Nanobody substitutions against a YfcL family protein

The target was a YfcL family protein from Pseudidiomarina.

Target sequence: MKTAYTDPELEQLLERFNKALFETDPMNTCCQENDNYDEYERIAATAVNYMVKGASERDAIEKALVDSFDDLVTEDKVDQVFTASVMKN

Starting nanobody, numbered sequentially along the chain: QVQLVETGGGLVQPGGSLKLSCAASGSLDNFLRWGWYRQAPGKQRELVATMSFFGTTKSEDSVKGRFTISRDNAKNTVYLQMNSLKPEDTAVYYCNASRGLRSPREYWGQGTQVTVSS

This is the structural model for those sequences.
Amino acid sequence: MKTAYTDPELEQLLERFNKALFETDPMNTCCQENDNYDEYERIAATAVNYMVKGASERDAIEKALVDSFDDLVTEDKVDQVFTASVMKN
Amino acid sequence: QVQLVETGGGLVQPGGSLKLSCAASGSLDNFLRWGWYRQAPGKQRELVATMSFFGTTKSEDSVKGRFTISRDNAKNTVYLQMNSLKPEDTAVYYCNASRGLRSPREYWGQGTQVTVSS
């Protein structure tokens, strides 16, 4: 697992997840309206860490969102972020 | 506001060891990267060691094998373990933490003096 990710790959994953979260804004933070690209960076970083520990990309995104937003996270929101992440890369 | 406070500096003999602490006022999870820098008199501040949010650590060549960065999330503290100290390690050591992908923000402590002398 660790050997599948170099530091540049981890940074690329972080950017990809952050962009998908920013563009979909699943928790309705108004990050796009406020031009706050980094609004979800902690969640993106947490998702990358879950992937490094073996989670699938979708599960990693879900777990990172749930860590911050608990029961407010729905399957539809996770699906929107995951779809944006894979479609734009 | 984020505050970083370094402790653990002092006078030590060549070959000795010292452990620096950097206490953060909030959770370490608020940052993507941590680092230790040092500045000797008359020299530019230089990077010593870094740690990423993902746990990857790196030490610069001049201290590789002798200095190790680590952290304790429960205490919101980052450490620099310094072994086999040499007179050229004499400097003010600064803790650094940063976040932000597009709008990077860095936070610095005030520094702690390390003096390696007989």

No experimental data stand behind these structures or binding outcomes; all are predictions.

(1) The first round combined T56H in CDR2 with L101R in CDR3. Binder Thr56 had hydrogen-bonded to target Asp7, while Leu101 had rested against target Leu14 and Asn18 and made backbone hydrogen bonds to Asp38 and Glu41. The pair was disfavored by the calculation, and the starting design remained the parent sequence. No reliable pose emerged; a lost hydroxyl or a charge beside target Leu14 could have been responsible.

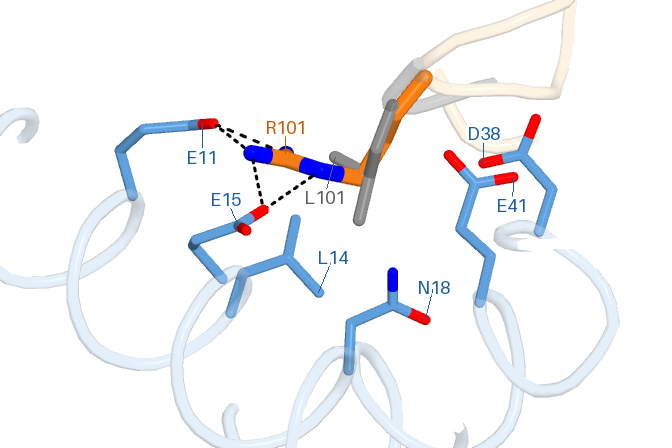
L101R near target Leu14, Asn18, Asp38 and Glu41, with the old side chain in gray, the new one in orange and target residues in blue. In every panel, a dashed line is a polar contact in that particular model; a bond that most other predictions lack is treated as absent in the text.

(2) F54E was tested with R102I. Binder Phe54 had contacted target Leu10, Leu14, Val48 and Asn49. Binder Arg102 had formed a salt bridge with target Asp35, lain against Tyr37 and made a backbone hydrogen bond to Asp38. Predicted to be harmful, the substitutions were dropped. The binder could not be placed with confidence, plausibly because a carboxylate suits that largely nonpolar patch poorly, although R102I may have contributed.

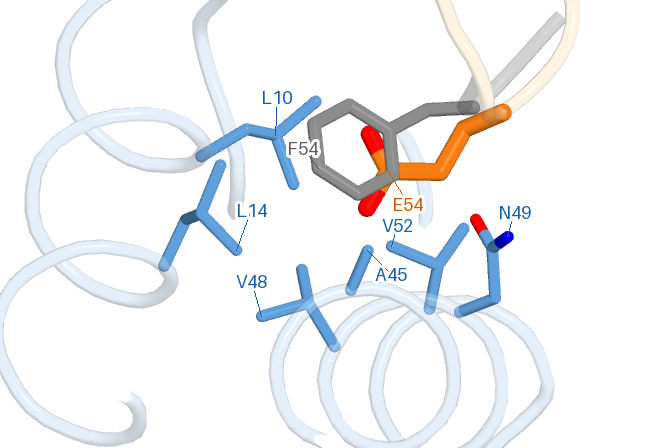
F54E laid onto the parent pose, near target Leu10, Leu14, Val48 and Asn49.

(3) This round introduced N30D and S98Q. Asn30 in CDR1 had only grazed target Arg42, and Ser98 in CDR3 had no consistent partner. The calculation favored the variant, which became the parent sequence. Asp30 formed a salt bridge with target Arg42, while Gln98 gained no steady contact. In CDR2, Phe53 picked up target Leu14 and Val48, and Phe54 exchanged target Leu14 for Asp7. The new charge pair was a likely contributor, but neither substitution was tested alone.

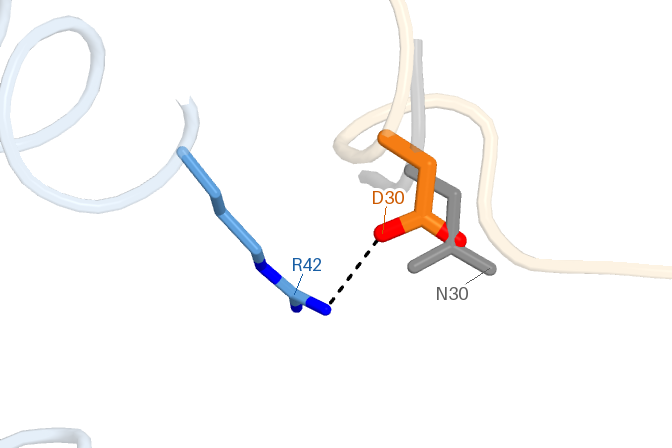
N30D beside target Arg42.

(4) L32V and S103W came next. Leu32 in CDR1 had touched target Leu14 and Glu41, and Ser103 in CDR3 had made a backbone hydrogen bond to target Asp38. The combination was strongly disfavored by the calculation and was discarded. Its pose was uncertain. Valine may have been too short to fill the site, or tryptophan too bulky beside the target loop.

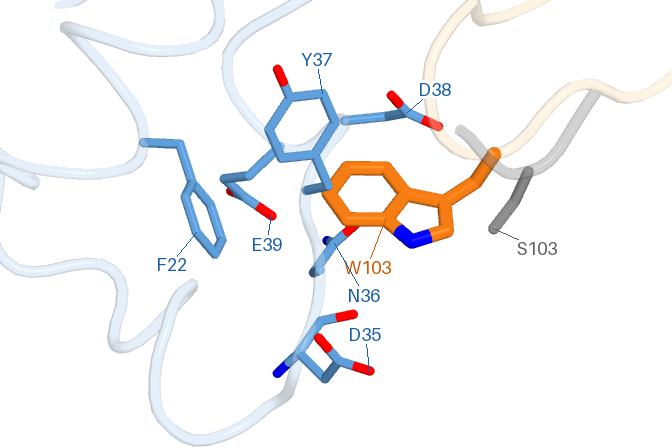
S103W laid onto the parent pose, near target Asp35, Tyr37 and Asp38.

(5) R99A shortened a CDR3 arginine that had made only marginal contact with target Glu41. It was predicted to be very harmful and was not kept. No dependable complex was obtained, and so slight a contact did not explain the loss. Arg99 may have supported the loop or complemented the acidic target surface.

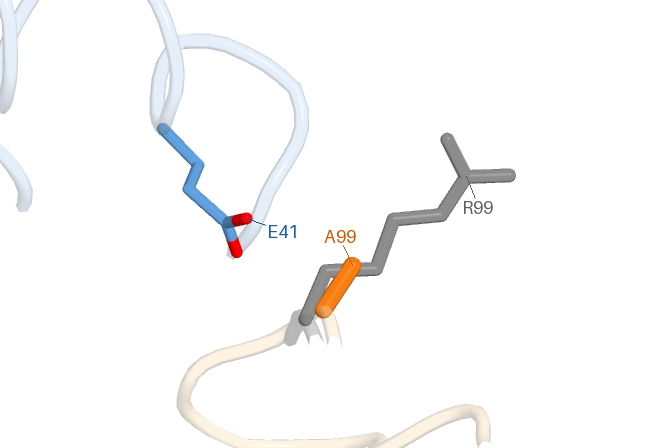
R99A beside target Glu41.

(6) R99I was paired with G100D. Binder Arg99 had brushed target Glu41, to which Gly100 had hydrogen-bonded through its backbone. The calculation strongly disfavored the pair, leaving the parent sequence unchanged. The binding mode was unresolved, but removing a positive charge and adding a negative one near target Asp38 and Glu41 could have caused repulsion.

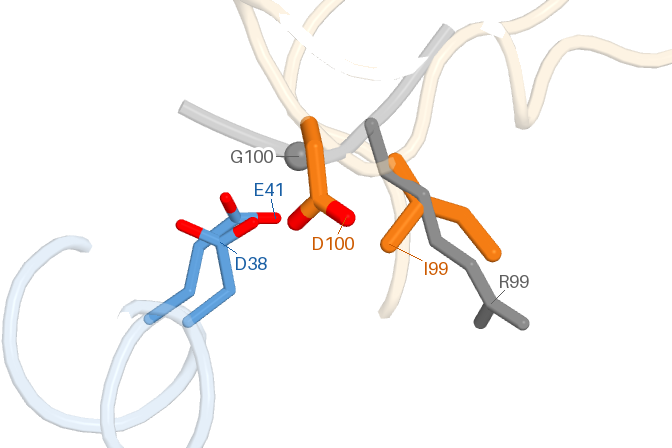
G100D and R99I laid onto the parent pose, near target Asp38 and Glu41.

(7) G100A alone added a methyl group where the binder backbone had bonded to target Glu41. The substitution was rejected, having been predicted to be very harmful. It yielded no trustworthy pose. As in round 6, the loop may have needed glycine's small size or its access to unusual backbone angles.

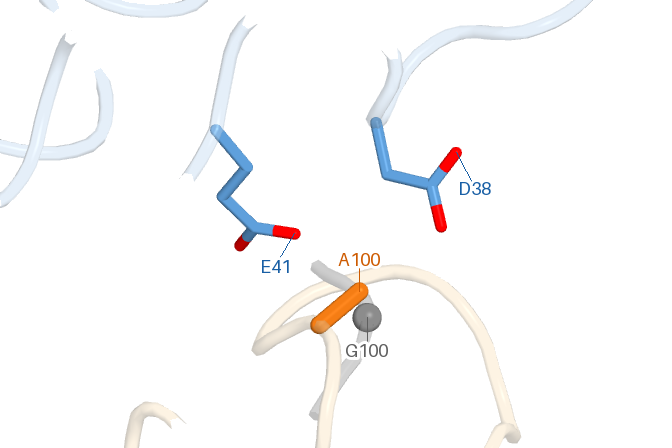
G100A near target Asp38 and Glu41.

(8) F53L replaced the CDR2 ring that had covered target Leu14, Ala45 and Val48. Leucine was disfavored by the calculation, so Phe53 stayed. New contacts could not be assigned reliably; the smaller side chain probably covered this hydrophobic helical surface less completely.

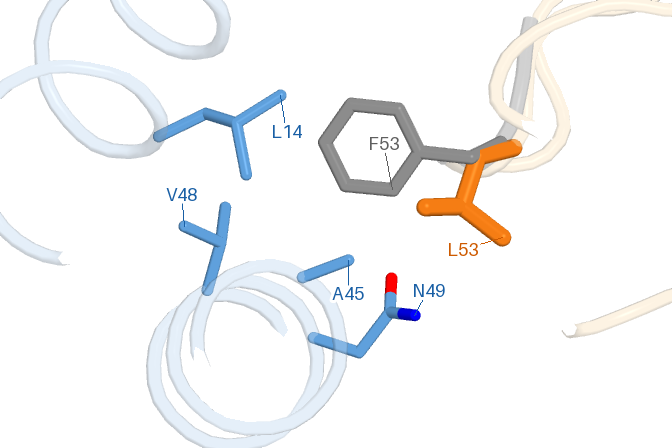
F53L near target Leu14, Ala45, Val48 and Asn49.

(9) F54M altered the neighboring ring, which by then lay against target Asp7, Leu10 and Glu11. Methionine was predicted to be harmful and was set aside. The model gave no clear placement, and a flexible chain may have been a poor substitute for a flat, rigid ring.

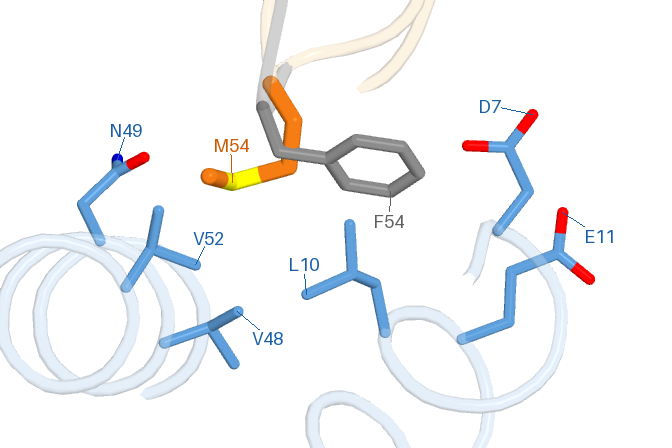
F54M near target Asp7, Leu10 and Glu11.

(10) K58H accompanied L101F. Lys58 in CDR2 had scarcely reached target Asp7, whereas Leu101 had contacted target Leu14 and Asn18, with backbone bonds to Asp38 and Glu41. Strongly disfavored by the calculation, the variant was dropped. Its geometry was uncertain. Phenylalanine could have crowded the CDR3 site, though the loss of lysine's charge may also have mattered.

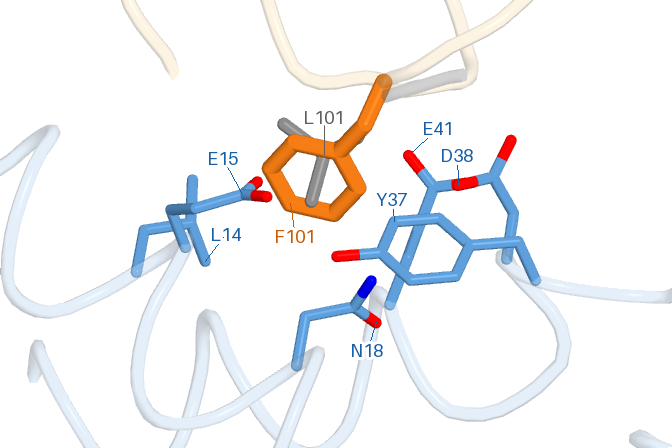
L101F near target Leu14, Asn18, Asp38 and Glu41.

(11) L32I changed the branching of the binder side chain that had rested on target Leu14 and Glu41. It was predicted to be very harmful, and leucine was retained. No convincing pose was found. Together with round 4, this suggested that the site accommodated beta-branched residues poorly, even at unchanged size.

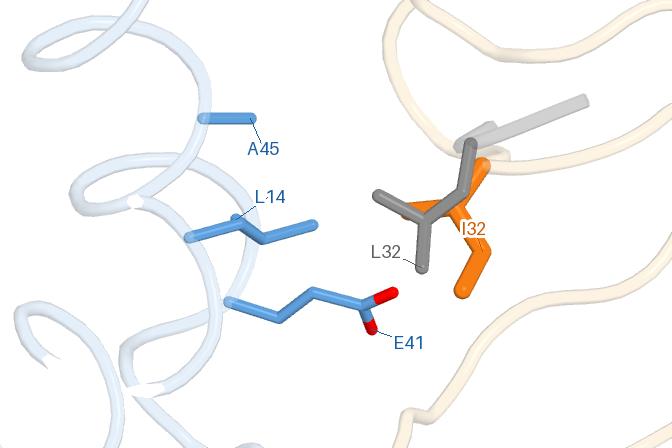
L32I near target Leu14, Glu41 and Ala45.

(12) L101F was next combined with R102Q. Binder Leu101 had contacted target Leu14, Asn18, Asp38 and Glu41, while Arg102 had lain along target Tyr37 with a backbone bond to Asp38. The calculation strongly disfavored the combination, and the parent sequence stood. The interface could not be modelled confidently. The ring shared with round 10 was a plausible cause, but L101F was never isolated.

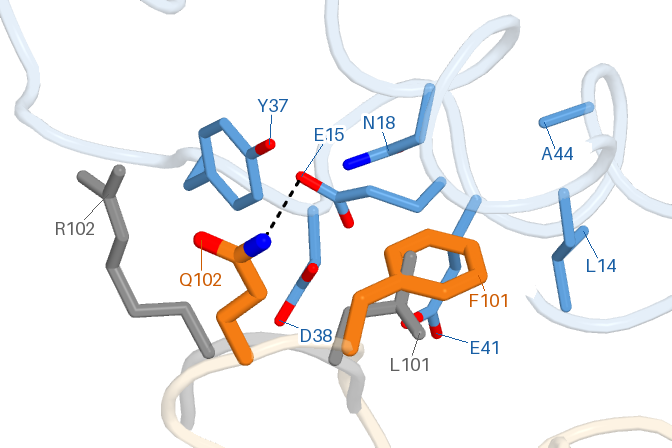
L101F and R102Q near target Leu14, Asn18, Tyr37 and Asp38.

(13) F54Y added a hydroxyl to the binder ring contacting target Asp7, Leu10 and Glu11. It was predicted to be helpful and entered the parent sequence. Tyr54 preserved those contacts and added a hydrogen bond to target Glu11. Unlike glutamate or methionine, tyrosine offered both aromatic packing and a donor for the carboxylate, which probably explained the gain.

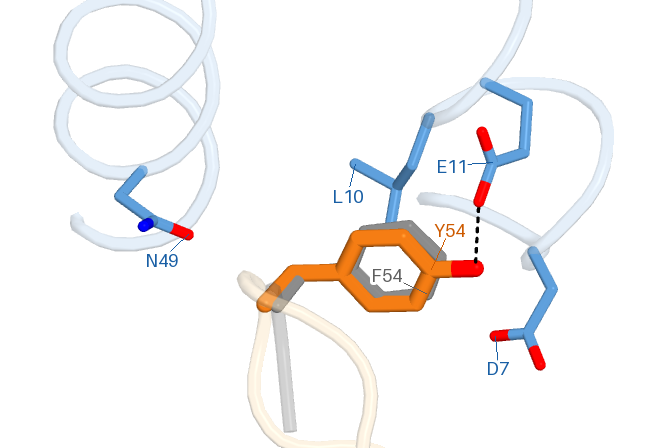
F54Y near target Asp7, Leu10 and Glu11.

(14) F53W and K58R were introduced together. Binder Phe53 had covered target Leu14, Ala45 and Val48, with a backbone hydrogen bond to Asn49; Lys58 had skimmed target Asp7. The pair was predicted to be harmless but offered no clear gain and was not adopted. Trp53 kept the old contacts, reached target Glu11 and hydrogen-bonded to the Ala45 backbone, while Arg58 formed a salt bridge with target Asp7. Desolvation or strain may have offset these additions.

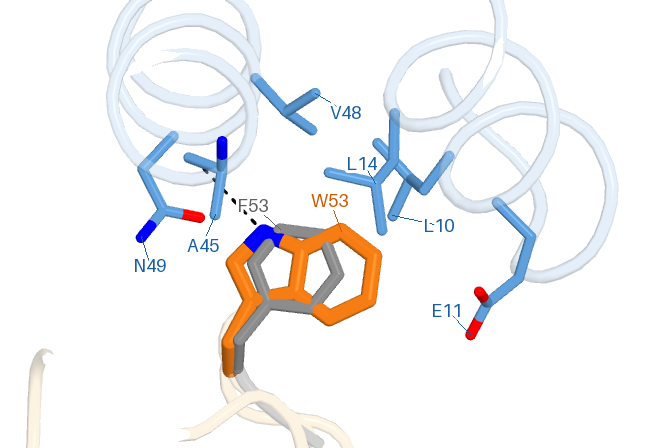
F53W near target Glu11, Leu14, Ala45 and Val48.

(15) R33K replaced a CDR1 arginine in glancing contact with target Glu11. The calculation was essentially indifferent, and the parent sequence kept Arg33. Lys33 had no persistent target partner, suggesting that the original contact contributed little.

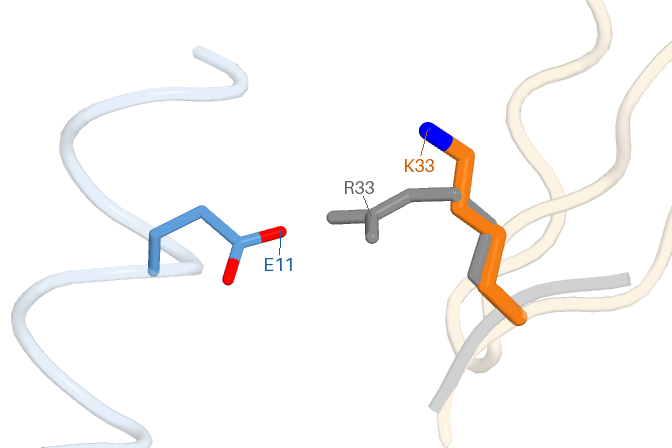
R33K beside target Glu11.

(16) D29S removed a CDR1 carboxylate from a residue that had lightly touched target Arg42. Serine was strongly disfavored by the calculation and was not carried forward. Ser29 still grazed Arg42, but binder Thr56 lost its packing against target Asp7. These small differences did not explain the size of the effect; Asp29 may have provided longer-range attraction or shaped CDR1.

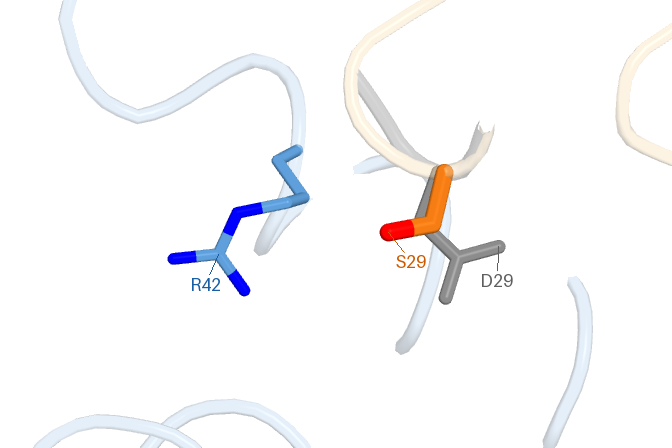
D29S beside target Arg42.

(17) T56S was tested with L101I. Binder Thr56 had both pressed against and hydrogen-bonded to target Asp7. Leu101 had contacted target Leu14 and Asn18, with backbone bonds to Asp38 and Glu41. Predicted to be helpful together, both substitutions joined the parent sequence. Ser56 kept only the hydrogen bond, while Ile101 retained leucine's contacts and added packing against target Glu41. A closer CDR3 fit was plausible, although the two effects could not be separated.

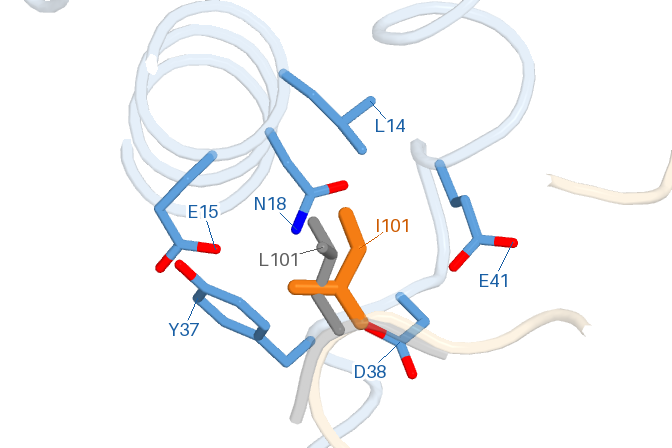
L101I near target Leu14, Asn18, Asp38 and Glu41.

(18) S52T modified a CDR2 residue with no stable target contact. Threonine was favored by the calculation and was kept. It also lacked a steady partner, so direct contacts did not explain the result. It may have steadied the loop carrying Phe53 and Tyr54.

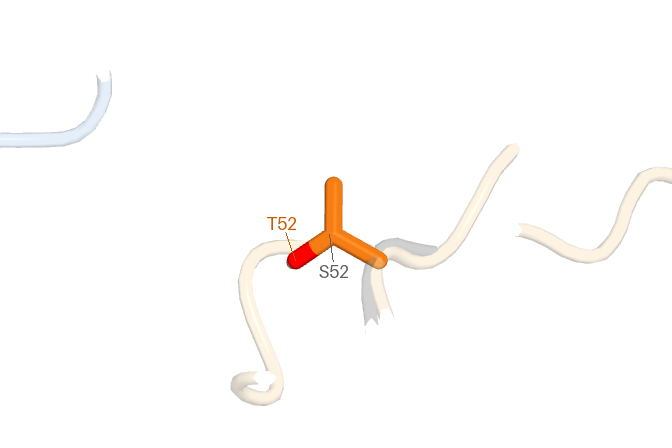
S52T, with no target residue close enough to be drawn.

The best design carried N30D, S52T, F54Y, T56S, S98Q and L101I. The calculation strongly favored it over the starting nanobody, and its interface was predicted with confidence.

Final sequence: QVQLVETGGGLVQPGGSLKLSCAASGSLDDFLRWGWYRQAPGKQRELVATMTFYGSTKSEDSVKGRFTISRDNAKNTVYLQMNSLKPEDTAVYYCNAQRGIRSPREYWGQGTQVTVSS

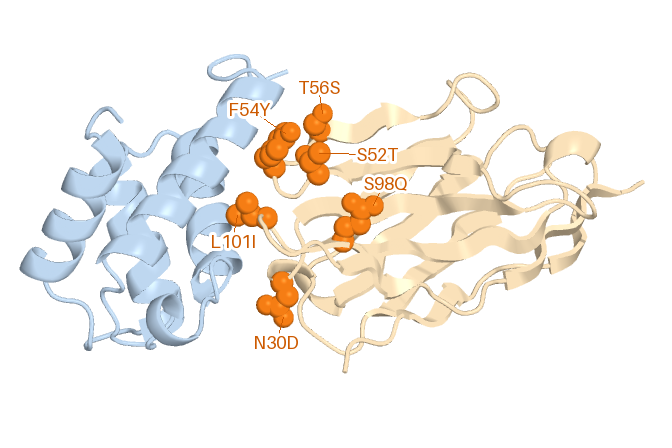
The final complex, with the target in pale blue, the binder in pale orange and side chains that differ from the start as orange spheres.

Overall, the predictions favored closely fitted hydrophobic side chains around target Leu14, supplied by binder Leu32, Phe53 and Ile101. Around this core, they favored designs with an acid at binder position 30 facing target Arg42, a tyrosine at 54 bonding to target Glu11, and a small hydroxyl side chain at 56 facing target Asp7. CDR3 residues 100 to 103 supplied backbone hydrogen bonds to target Asp38 and Glu41, with Arg102 lying against target Tyr37. Binder Asp29, Thr52 and Arg99 were preferred despite little or no direct contact.

The predictions argued against nonaromatic residues at binder positions 53 and 54, beta branching at 32, replacing Gly100, and removing the charge at 29 or 99. Bulky or charged residues at 101 and tryptophan at 103 also looked unfavorable, though only in paired substitutions. Additional contacts alone did not ensure better predicted binding.